# Editing a minibinder against N-acetyl-gamma-glutamyl-phosphate reductase

The surface this binder covers is a patch of hydrophobic strand and helix residues, bordered by histidines, arginines and a glutamate. It belongs to N-acetyl-gamma-glutamyl-phosphate reductase from Gammaproteobacteria, and the sequence used here may be just one domain of the enzyme. The 74-residue minibinder lays its third strand along a target strand, with its second helix and the following loop resting alongside. All structures and binding changes here are model predictions, not experimental observations.

Target sequence: MLNTLIVGASGYAGAELVTYVNRHPHMNITALTVSAQSNDAGKLISDLHPQLKGIVDLPLQPMSDISEFSPGVDVVFLATAHEVSHDLAPQFLEAGCVVFRPFRRVSC

Starting binder: MEEIIFKIKKDKNGRAYVRKESGPPDEWIELAAEAAKTLRDGDEIVVLIKGKDDEEKEKLILKIIKDFPFFPNQ

Predicted complex (target, then binder):
Amino acid sequence: MLNTLIVGASGYAGAELVTYVNRHPHMNITALTVSAQSNDAGKLISDLHPQLKGIVDLPLQPMSDISEFSPGVDVVFLATAHEVSHDLAPQFLEAGCVVFRPFRRVSC
Amino acid sequence: MEEIIFKIKKDKNGRAYVRKESGPPDEWIELAAEAAKTLRDGDEIVVLIKGKDDEEKEKLILKIIKDFPFFPNQ
Repeated sequence: MLNTLIVGASGYAGAELVTYVNRHPHMNITALTVSAQSNDAGKLISDLHPQLKGIVDLPLQPMSDISEFSPGVDVVFLATAHEVSHDLAPQFLEAGCVVFRPFRRVSC
Repeated sequence: MEEIIFKIKKDKNGRAYVRKESGPPDEWIELAAEAAKTLRDGDEIVVLIKGKDDEEKEKLILKIIKDFPFFPNQ
């Protein structure tokens, strides 16, 4: 069982990742985080994305420091803006996590 | 910090495949049919690792990618 953190989970990309991780037989969601300044902190992800109601009703937790969330986490998905992902990734890597960014489309 | 880039290819039948960009150019691994519905030819999956040549983490990453259902329905 892989313990999985989804950072920046409130947006559409985050909601899709939550759906995928929830269905994965070998992954477990440890937390869903948003920035400490987010108006969505404390809300359930299913309140923002009704398709998740009754499926994943987890709270969006404010994160100002990764050390509250990184212990015991195997995999991190960074569903944040590119600049934020770039700042956070080294911190999670130093904590021993594997870090995924959402897939990207290459434009010609 | 190092990036591992996984390239996505789709064939004429709509099947999706993944290859490590820095790996053998003909080593493509077929993905689940659900992943093929979201991914497009030329898409990239970017994974970050602390240092190069972490073979055990690389195997884990490939297992996640191969088995990961990228779509909302089963």

Each design edits the best design so far and is compared with it. Edited residues always belong to the binder, and the residues they touch belong to the target.

## Design 1: F70Q

Phe70, in the binder's closing loop, rests against target Tyr20. Replacing it with glutamine is predicted to be neutral. Gln70 finds no lasting partner, which suggests that the original ring contributes little where it sits. The starting binder remains the best design so far.

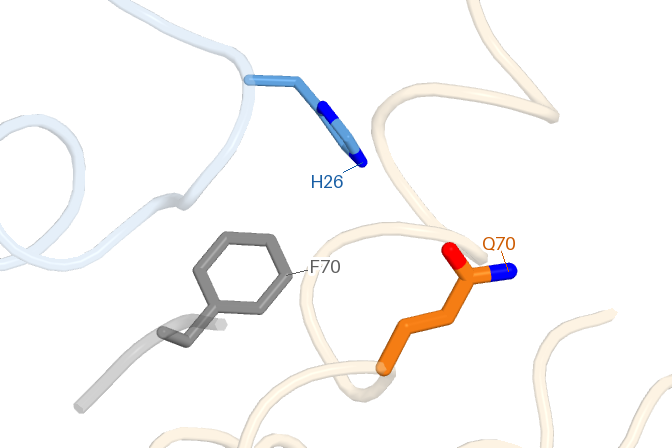
F70Q near target His26, with the old binder laid onto the new pose; in the close-ups, old side chains are gray, new ones orange and target residues blue. Each close-up shows one of several predicted models, with close polar atoms joined by dashes; some don't hold up in repeat predictions, and the text doesn't count them.

## Design 2: L60M + D67N + F70W

In the second helix, Leu60 touches target Leu2 and Asp67 grazes His24, while Phe70 in the loop leans on Tyr20. With all three replaced, the binder is predicted to bind better, and the edits are carried forward.

Met60 keeps Leu2 and reaches Val75 and Val98. Asn67 settles against His24 and Pro25, and Trp70 meets the target's Phe77, Phe100 and Phe103. A flexible methionine and a broad indole ring plausibly cover more hydrophobic surface, though no single edit can take the credit.

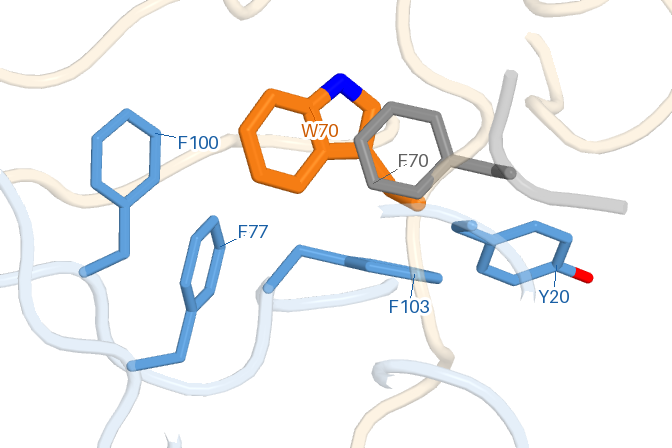
F70W with target Tyr20, Phe77, Phe100 and Phe103.

## Design 3: R40Y + L48Y

The binder's loop residue Arg40 lies against target Arg105, putting like charges close together. Leu48, in the third strand, touches Leu93, Val99 and Arg101 and makes a backbone hydrogen bond to Val99. The calculation rates the pair of tyrosines about level with the best design so far, so neither is kept.

Tyr40 stays against Arg105 without the repulsion, and Tyr48 adds contact with Ala89 and a hydrogen bond to Arg101. Losses elsewhere, including a salt bridge from binder Glu34 to target Arg23, may offset these gains.

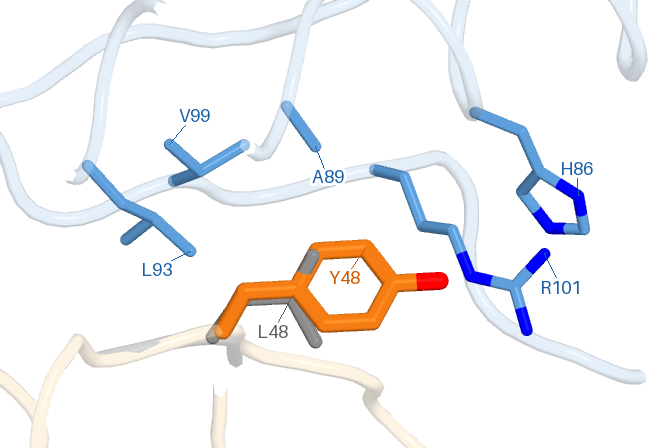
L48Y with target His86, Ala89, Leu93, Val99 and Arg101.

## Design 4: I49M + K63N + F71I

Ile49 in the third strand touches target Val98, Lys63 in the second helix touches His26, and Phe71 in the closing loop touches Leu17 and Pro102. The modelled interface deteriorates with these edits, and they are dropped.

Met49 still reaches Val98, but Asn63 only brushes His24 and Ile71 hardly reaches Arg23. Giving up the packing at positions 63 and 71 may be the cost, although their shares cannot be separated.

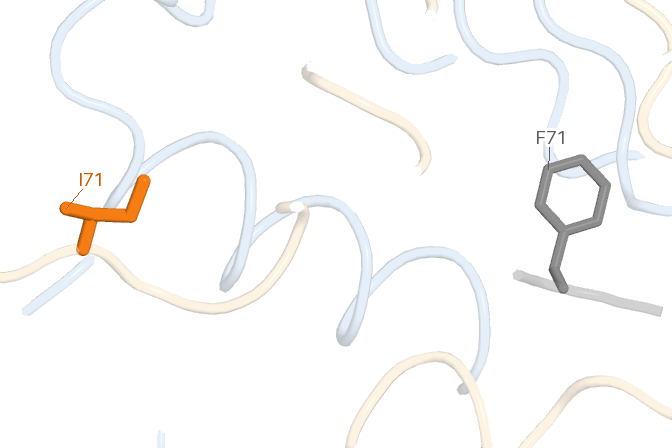
F71I, with the old binder laid onto the new pose and no target residue close enough to draw.

## Design 5: I5L + L48R + I61V

Ile5, in the first strand, just reaches target Arg104. Leu48 sits against Leu93, Val99 and Arg101, and Ile61 in the second helix meets Val98. This combination is a poorer predicted binder and is set aside.

Leu5 has no stable contact, and Val61 switches to Phe100. Arg48 keeps Leu93 and the backbone bond to Val99, but brings a positive charge close to target Arg101. That repulsion is a plausible culprit, since uncharged tyrosine was tolerated here, but it is not tested alone.

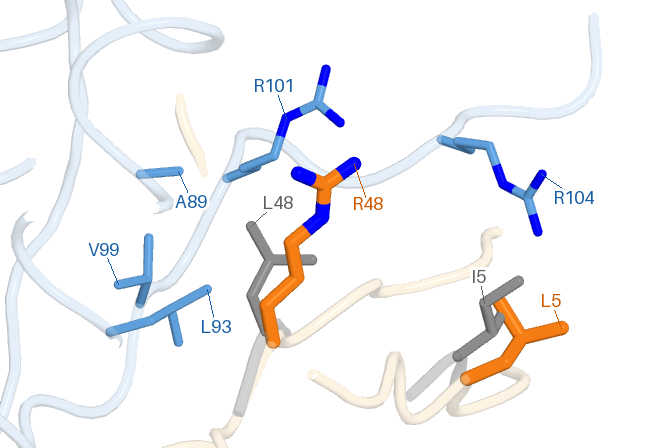
L48R and I5L with target Ala89, Leu93, Val99, Arg101 and Arg104.

## Design 6: V47I + N67T + P72Q

Val47 in the third strand touches target Phe100, Asn67 lies against His24 and Pro25, and Pro72 in the closing loop touches Phe103. The edited binder is predicted to bind worse and is discarded. The model cannot place it on the target with confidence, so there are no reliable new contacts to explain the result.

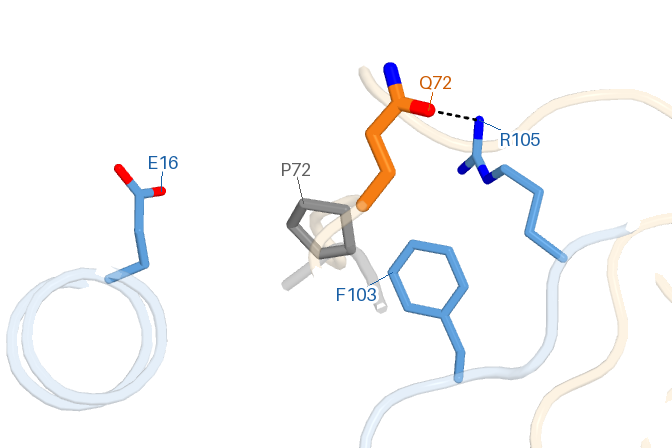
P72Q with target Glu16, Phe103 and Arg105.

## Design 7: I49V

This edit trims one carbon from Ile49, the strand residue beside target Val98. It is predicted to be neutral, and isoleucine stays. Val49 only skims Leu93, while binder Trp70 trades Phe100 and Phe103 for Tyr20. Both side chains are branched and suit a strand, which may be why the exchange matters little.

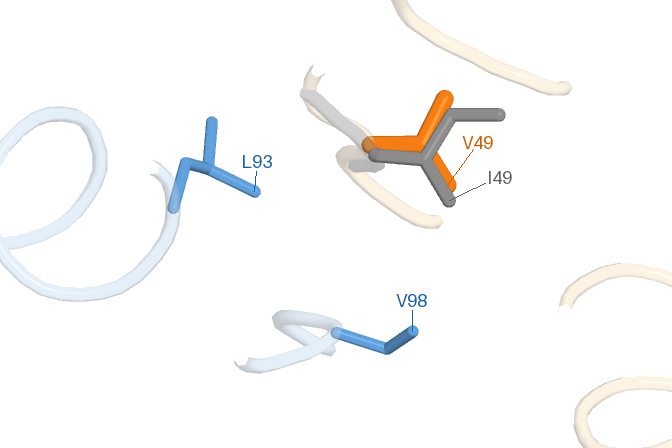
I49V with target Leu93 and Val98.

## Design 8: L39Y

Leu39, in the loop after the binder's first helix, makes glancing contact with target Arg105. Tyrosine leaves predicted binding about the same and is not adopted. The new ring reaches Phe103, but binder Trp70 loses that same partner and binder Phe71 loses Leu17 and Pro102. Packing seems to be redistributed with no net gain.

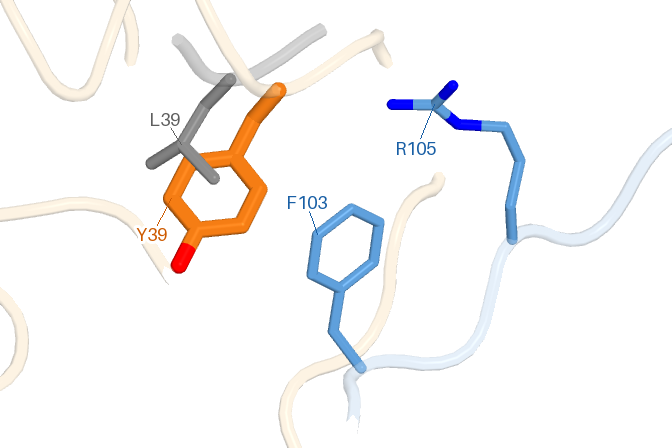
L39Y with target Phe103 and Arg105.

## Design 9: F68Y

Phe68, just past the second helix, nestles among target Leu17, Tyr20, Val21, His24 and Phe77. The calculation is indifferent to adding a hydroxyl, so the best design so far stands. Tyr68 retains only Tyr20 and His24. Losing the other contacts at no clear cost suggests that this position need not touch the whole hydrophobic patch.

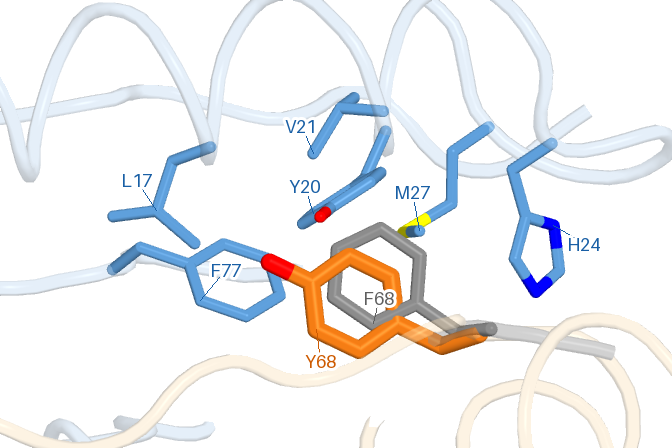
F68Y with target Leu17, Tyr20, Val21, His24, Met27 and Phe77.

## Design 10: L39K + G51E

Both edits fall in binder loops, where Leu39 grazes target Arg105 and Gly51 has no regular partner. Together they are predicted to be beneficial, and both are kept.

Lys39 still only grazes Arg105, and Glu51 stays clear of the target. Binder Ile65 gains Phe100, but other contacts disappear, so the contacts offer no clear explanation. Charged side chains may simply suit these loops.

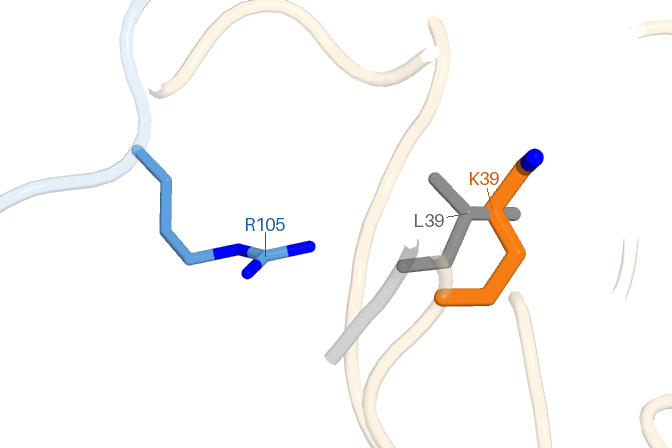
L39K with target Arg105.

## Design 11: F68L

Phe68 now touches target Leu17, Tyr20, Val21, His24, Met27 and Phe77. With leucine in its place, the modelled interface improves, giving a new best design so far.

Leu68 holds on to Tyr20, His24 and Phe77, and binder Ile49 regains Val98. A compact hydrophobic side chain may seat more comfortably against this target helix than either aromatic ring does. Touching more residues is not necessarily a better fit.

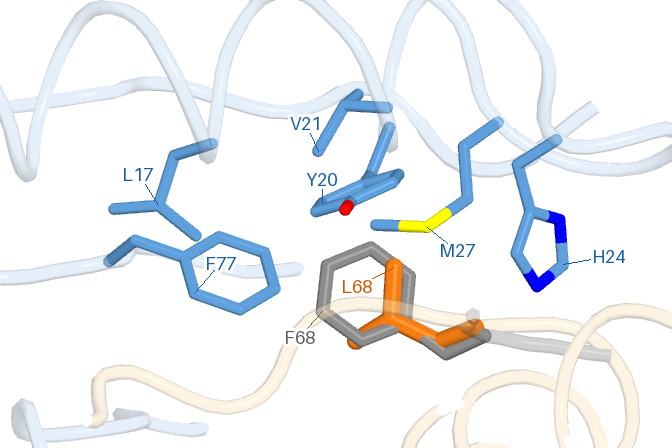
F68L with target Leu17, Tyr20, Val21, His24, Met27 and Phe77.

## Design 12: K39L + E44D

Lys39 is in faint contact with target Arg105, as is the strand residue Glu44 with Phe103 and Val106. Restoring leucine and shortening the acid is disfavored by the calculation, so the pair is dropped.

Leu39 has no persistent contact, Asp44 just reaches Phe103, and neighboring binder Asp43 stops packing against Arg105. That loosening may matter, as may aspartate's poor fit to strands or the reversal of L39K.

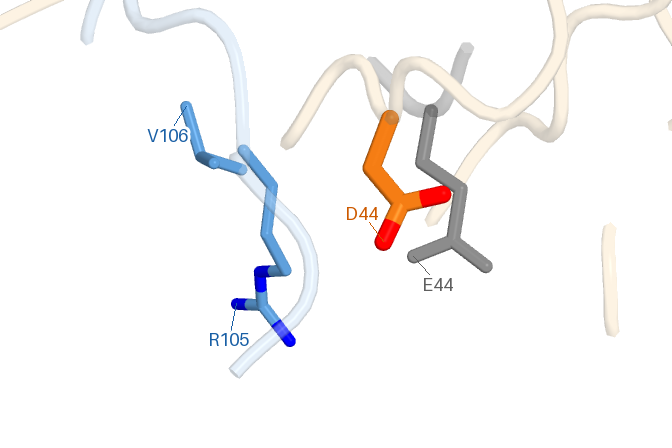
E44D with target Arg105 and Val106.

## Design 13: F6Y

Phe6 sits in the binder's first strand and has no regular contact with the target. The tyrosine version is a better predicted binder and is carried forward. Tyr6 does not engage the target either, so contacts cannot explain the gain. An effect on the binder's own fold is possible.

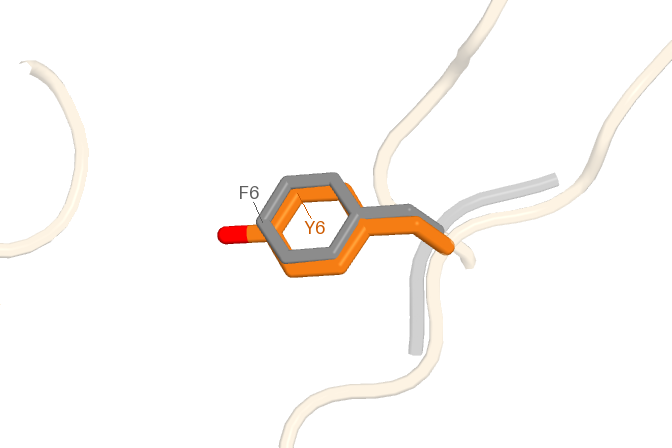
F6Y, with no target residue close enough to draw.

## Design 14: D43N

Asp43, at the start of the third strand, lies against target Arg105 and forms a salt bridge with it. Swapping the acid for its amide is predicted to be strongly deleterious, and aspartate stays.

Asn43 loses its hold on the target, and binder Thr38 and Arg40 also let go of Arg105. Asparagine is nearly the same size as aspartate, so the missing negative charge is the likely cause.

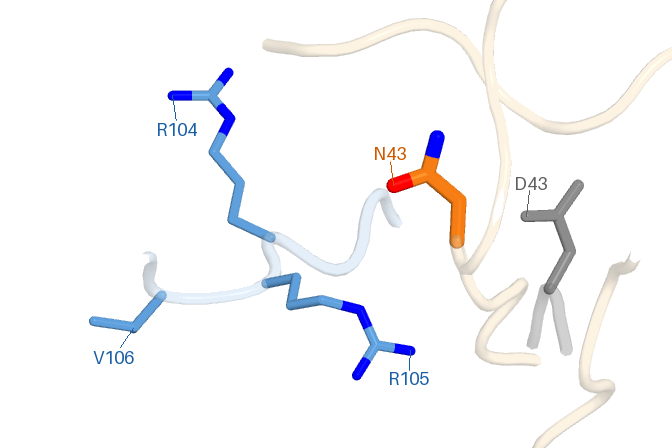
D43N with target Arg104, Arg105 and Val106.

## Design 15: I49V

Ile49, again touching target Val98, is shortened in a binder that has changed since design 7. Predicted binding is essentially unchanged, and the edit is not kept. Val49 maintains the Val98 contact, and binder Lys57 gains a hydrogen bond to the backbone of target Gly96. The extra carbon appears dispensable.

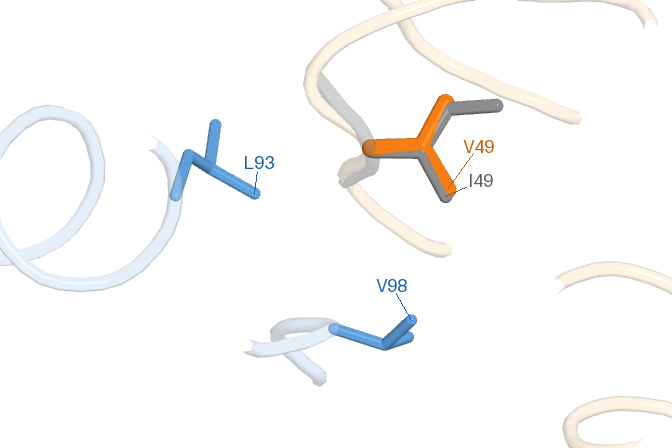
I49V with target Leu93 and Val98.

## Design 16: I45V + L68M + F71Y

Ile45 in the third strand touches target Phe100. In the closing loop, Leu68 meets Tyr20, His24 and Phe77, and Phe71 now lies against Arg105. The result is predicted to bind worse, and none of the edits survives.

Val45 adds Phe103, Met68 exchanges Phe77 for Val21 and Met27, and Tyr71 moves to Tyr20, making a hydrogen bond that involves backbone. Binder Leu48 loses Arg101. The rearranged loop may fit less well, but the contacts single out no cause.

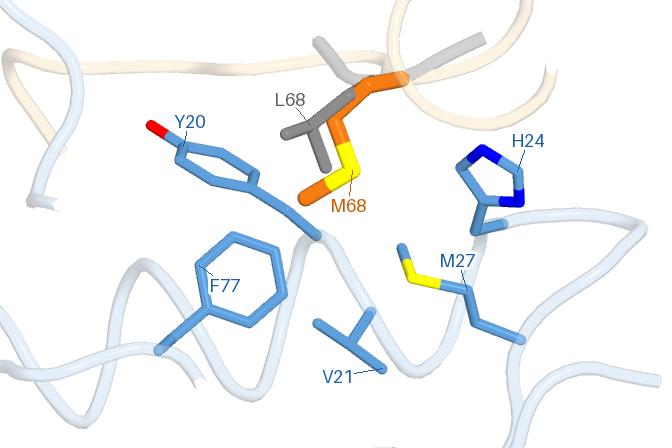
L68M with target Tyr20, Val21, His24, Met27 and Phe77.

## Design 17: R40H + D43P + I65F

Arg40 and Asp43 both lie against target Arg105, one with a like charge and the other with a salt bridge. Ile65 in the second helix touches Phe100. The modelled interface deteriorates sharply, and the design is discarded.

The binder shifts on the target. Phe65 still meets Phe100, but neither His40 nor Pro43 keeps a stable contact. As in design 14, losing the acid at position 43 is a likely cause, and proline may also distort the strand. The other edits could contribute too.

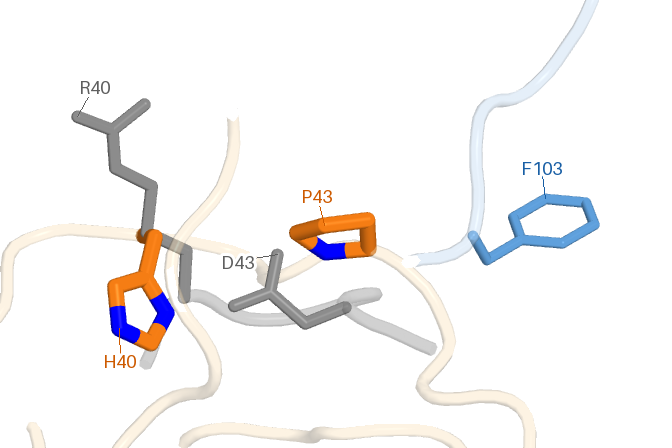
D43P and R40H with target Phe103, the old binder laid onto the new pose.

## Design 18: I49V + F71N + N73S

Ile49 touches target Val98, Phe71 rests on Arg105, and Asn73, near the binder's end, has no lasting partner. This set is favored by the calculation and is kept.

Val49 stays on Val98, and binder Lys57 again bonds to the Gly96 backbone. Asn71 and Ser73 make no stable contacts, and binder Thr38 and Arg40 release Arg105. Since I49V alone was neutral, the gain probably involves the tail edits. Small polar residues may suit a tail that leaves the surface, and the end of the repulsion between binder Arg40 and target Arg105 may help.

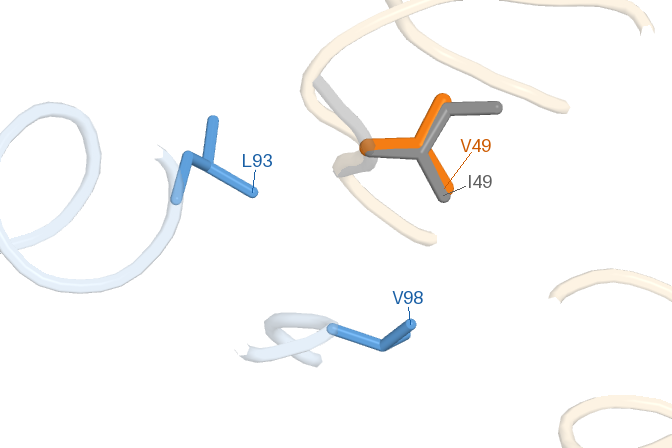
I49V with target Leu93 and Val98.

## What this target wants from a binder

Design 18 is the best overall, with a confidently modelled interface, and is predicted to bind far better than the start. It carries F6Y + L39K + I49V + G51E + L60M + D67N + F68L + F70W + F71N + N73S.

Final binder: MEEIIYKIKKDKNGRAYVRKESGPPDEWIELAAEAAKTKRDGDEIVVLVKEKDDEEKEKMILKIIKNLPWNPSQ

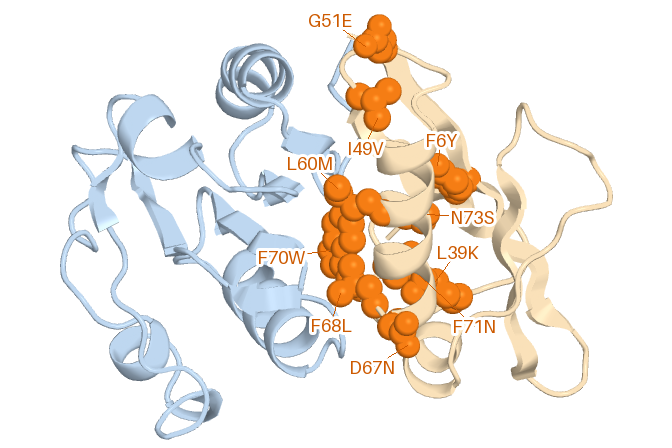
The whole final complex, with the target pale blue, the binder pale orange and side chains that differ from the start as orange spheres.

The predictions favor a paired strand backed by hydrophobic side chains. Binder Leu48 hydrogen bonds to target Val99 through the backbone, while Ile45, Val47 and Val49 cover the target's Phe100 and Val98. From the second helix, Met60, Ile61, Ile64 and Ile65 extend that cover, which reaches target Leu2 and Val75. Around the rim, binder Glu3 and Lys50 form salt bridges with target Arg101 and Glu94, although these pairs are never tested by an edit.

At the target helix bearing Tyr20, the calculation prefers leucine to an aromatic ring at binder position 68. Beside it, Asn67 meets target His24 and Pro25, and Trp70 spans target Leu17, Tyr20, Phe77 and Phe100. Those two arrive together with Met60, so their separate value is uncertain. Positions 71 and 73 can be small and polar.

The predictions also favor keeping aspartate at binder position 43. Both designs that replace it fare far worse, even though its salt bridge to target Arg105 is not among the final model's stable contacts. More tentatively, they argue against a positive charge at position 48, next to target Arg101, and against adding aromatic bulk merely to gain contacts.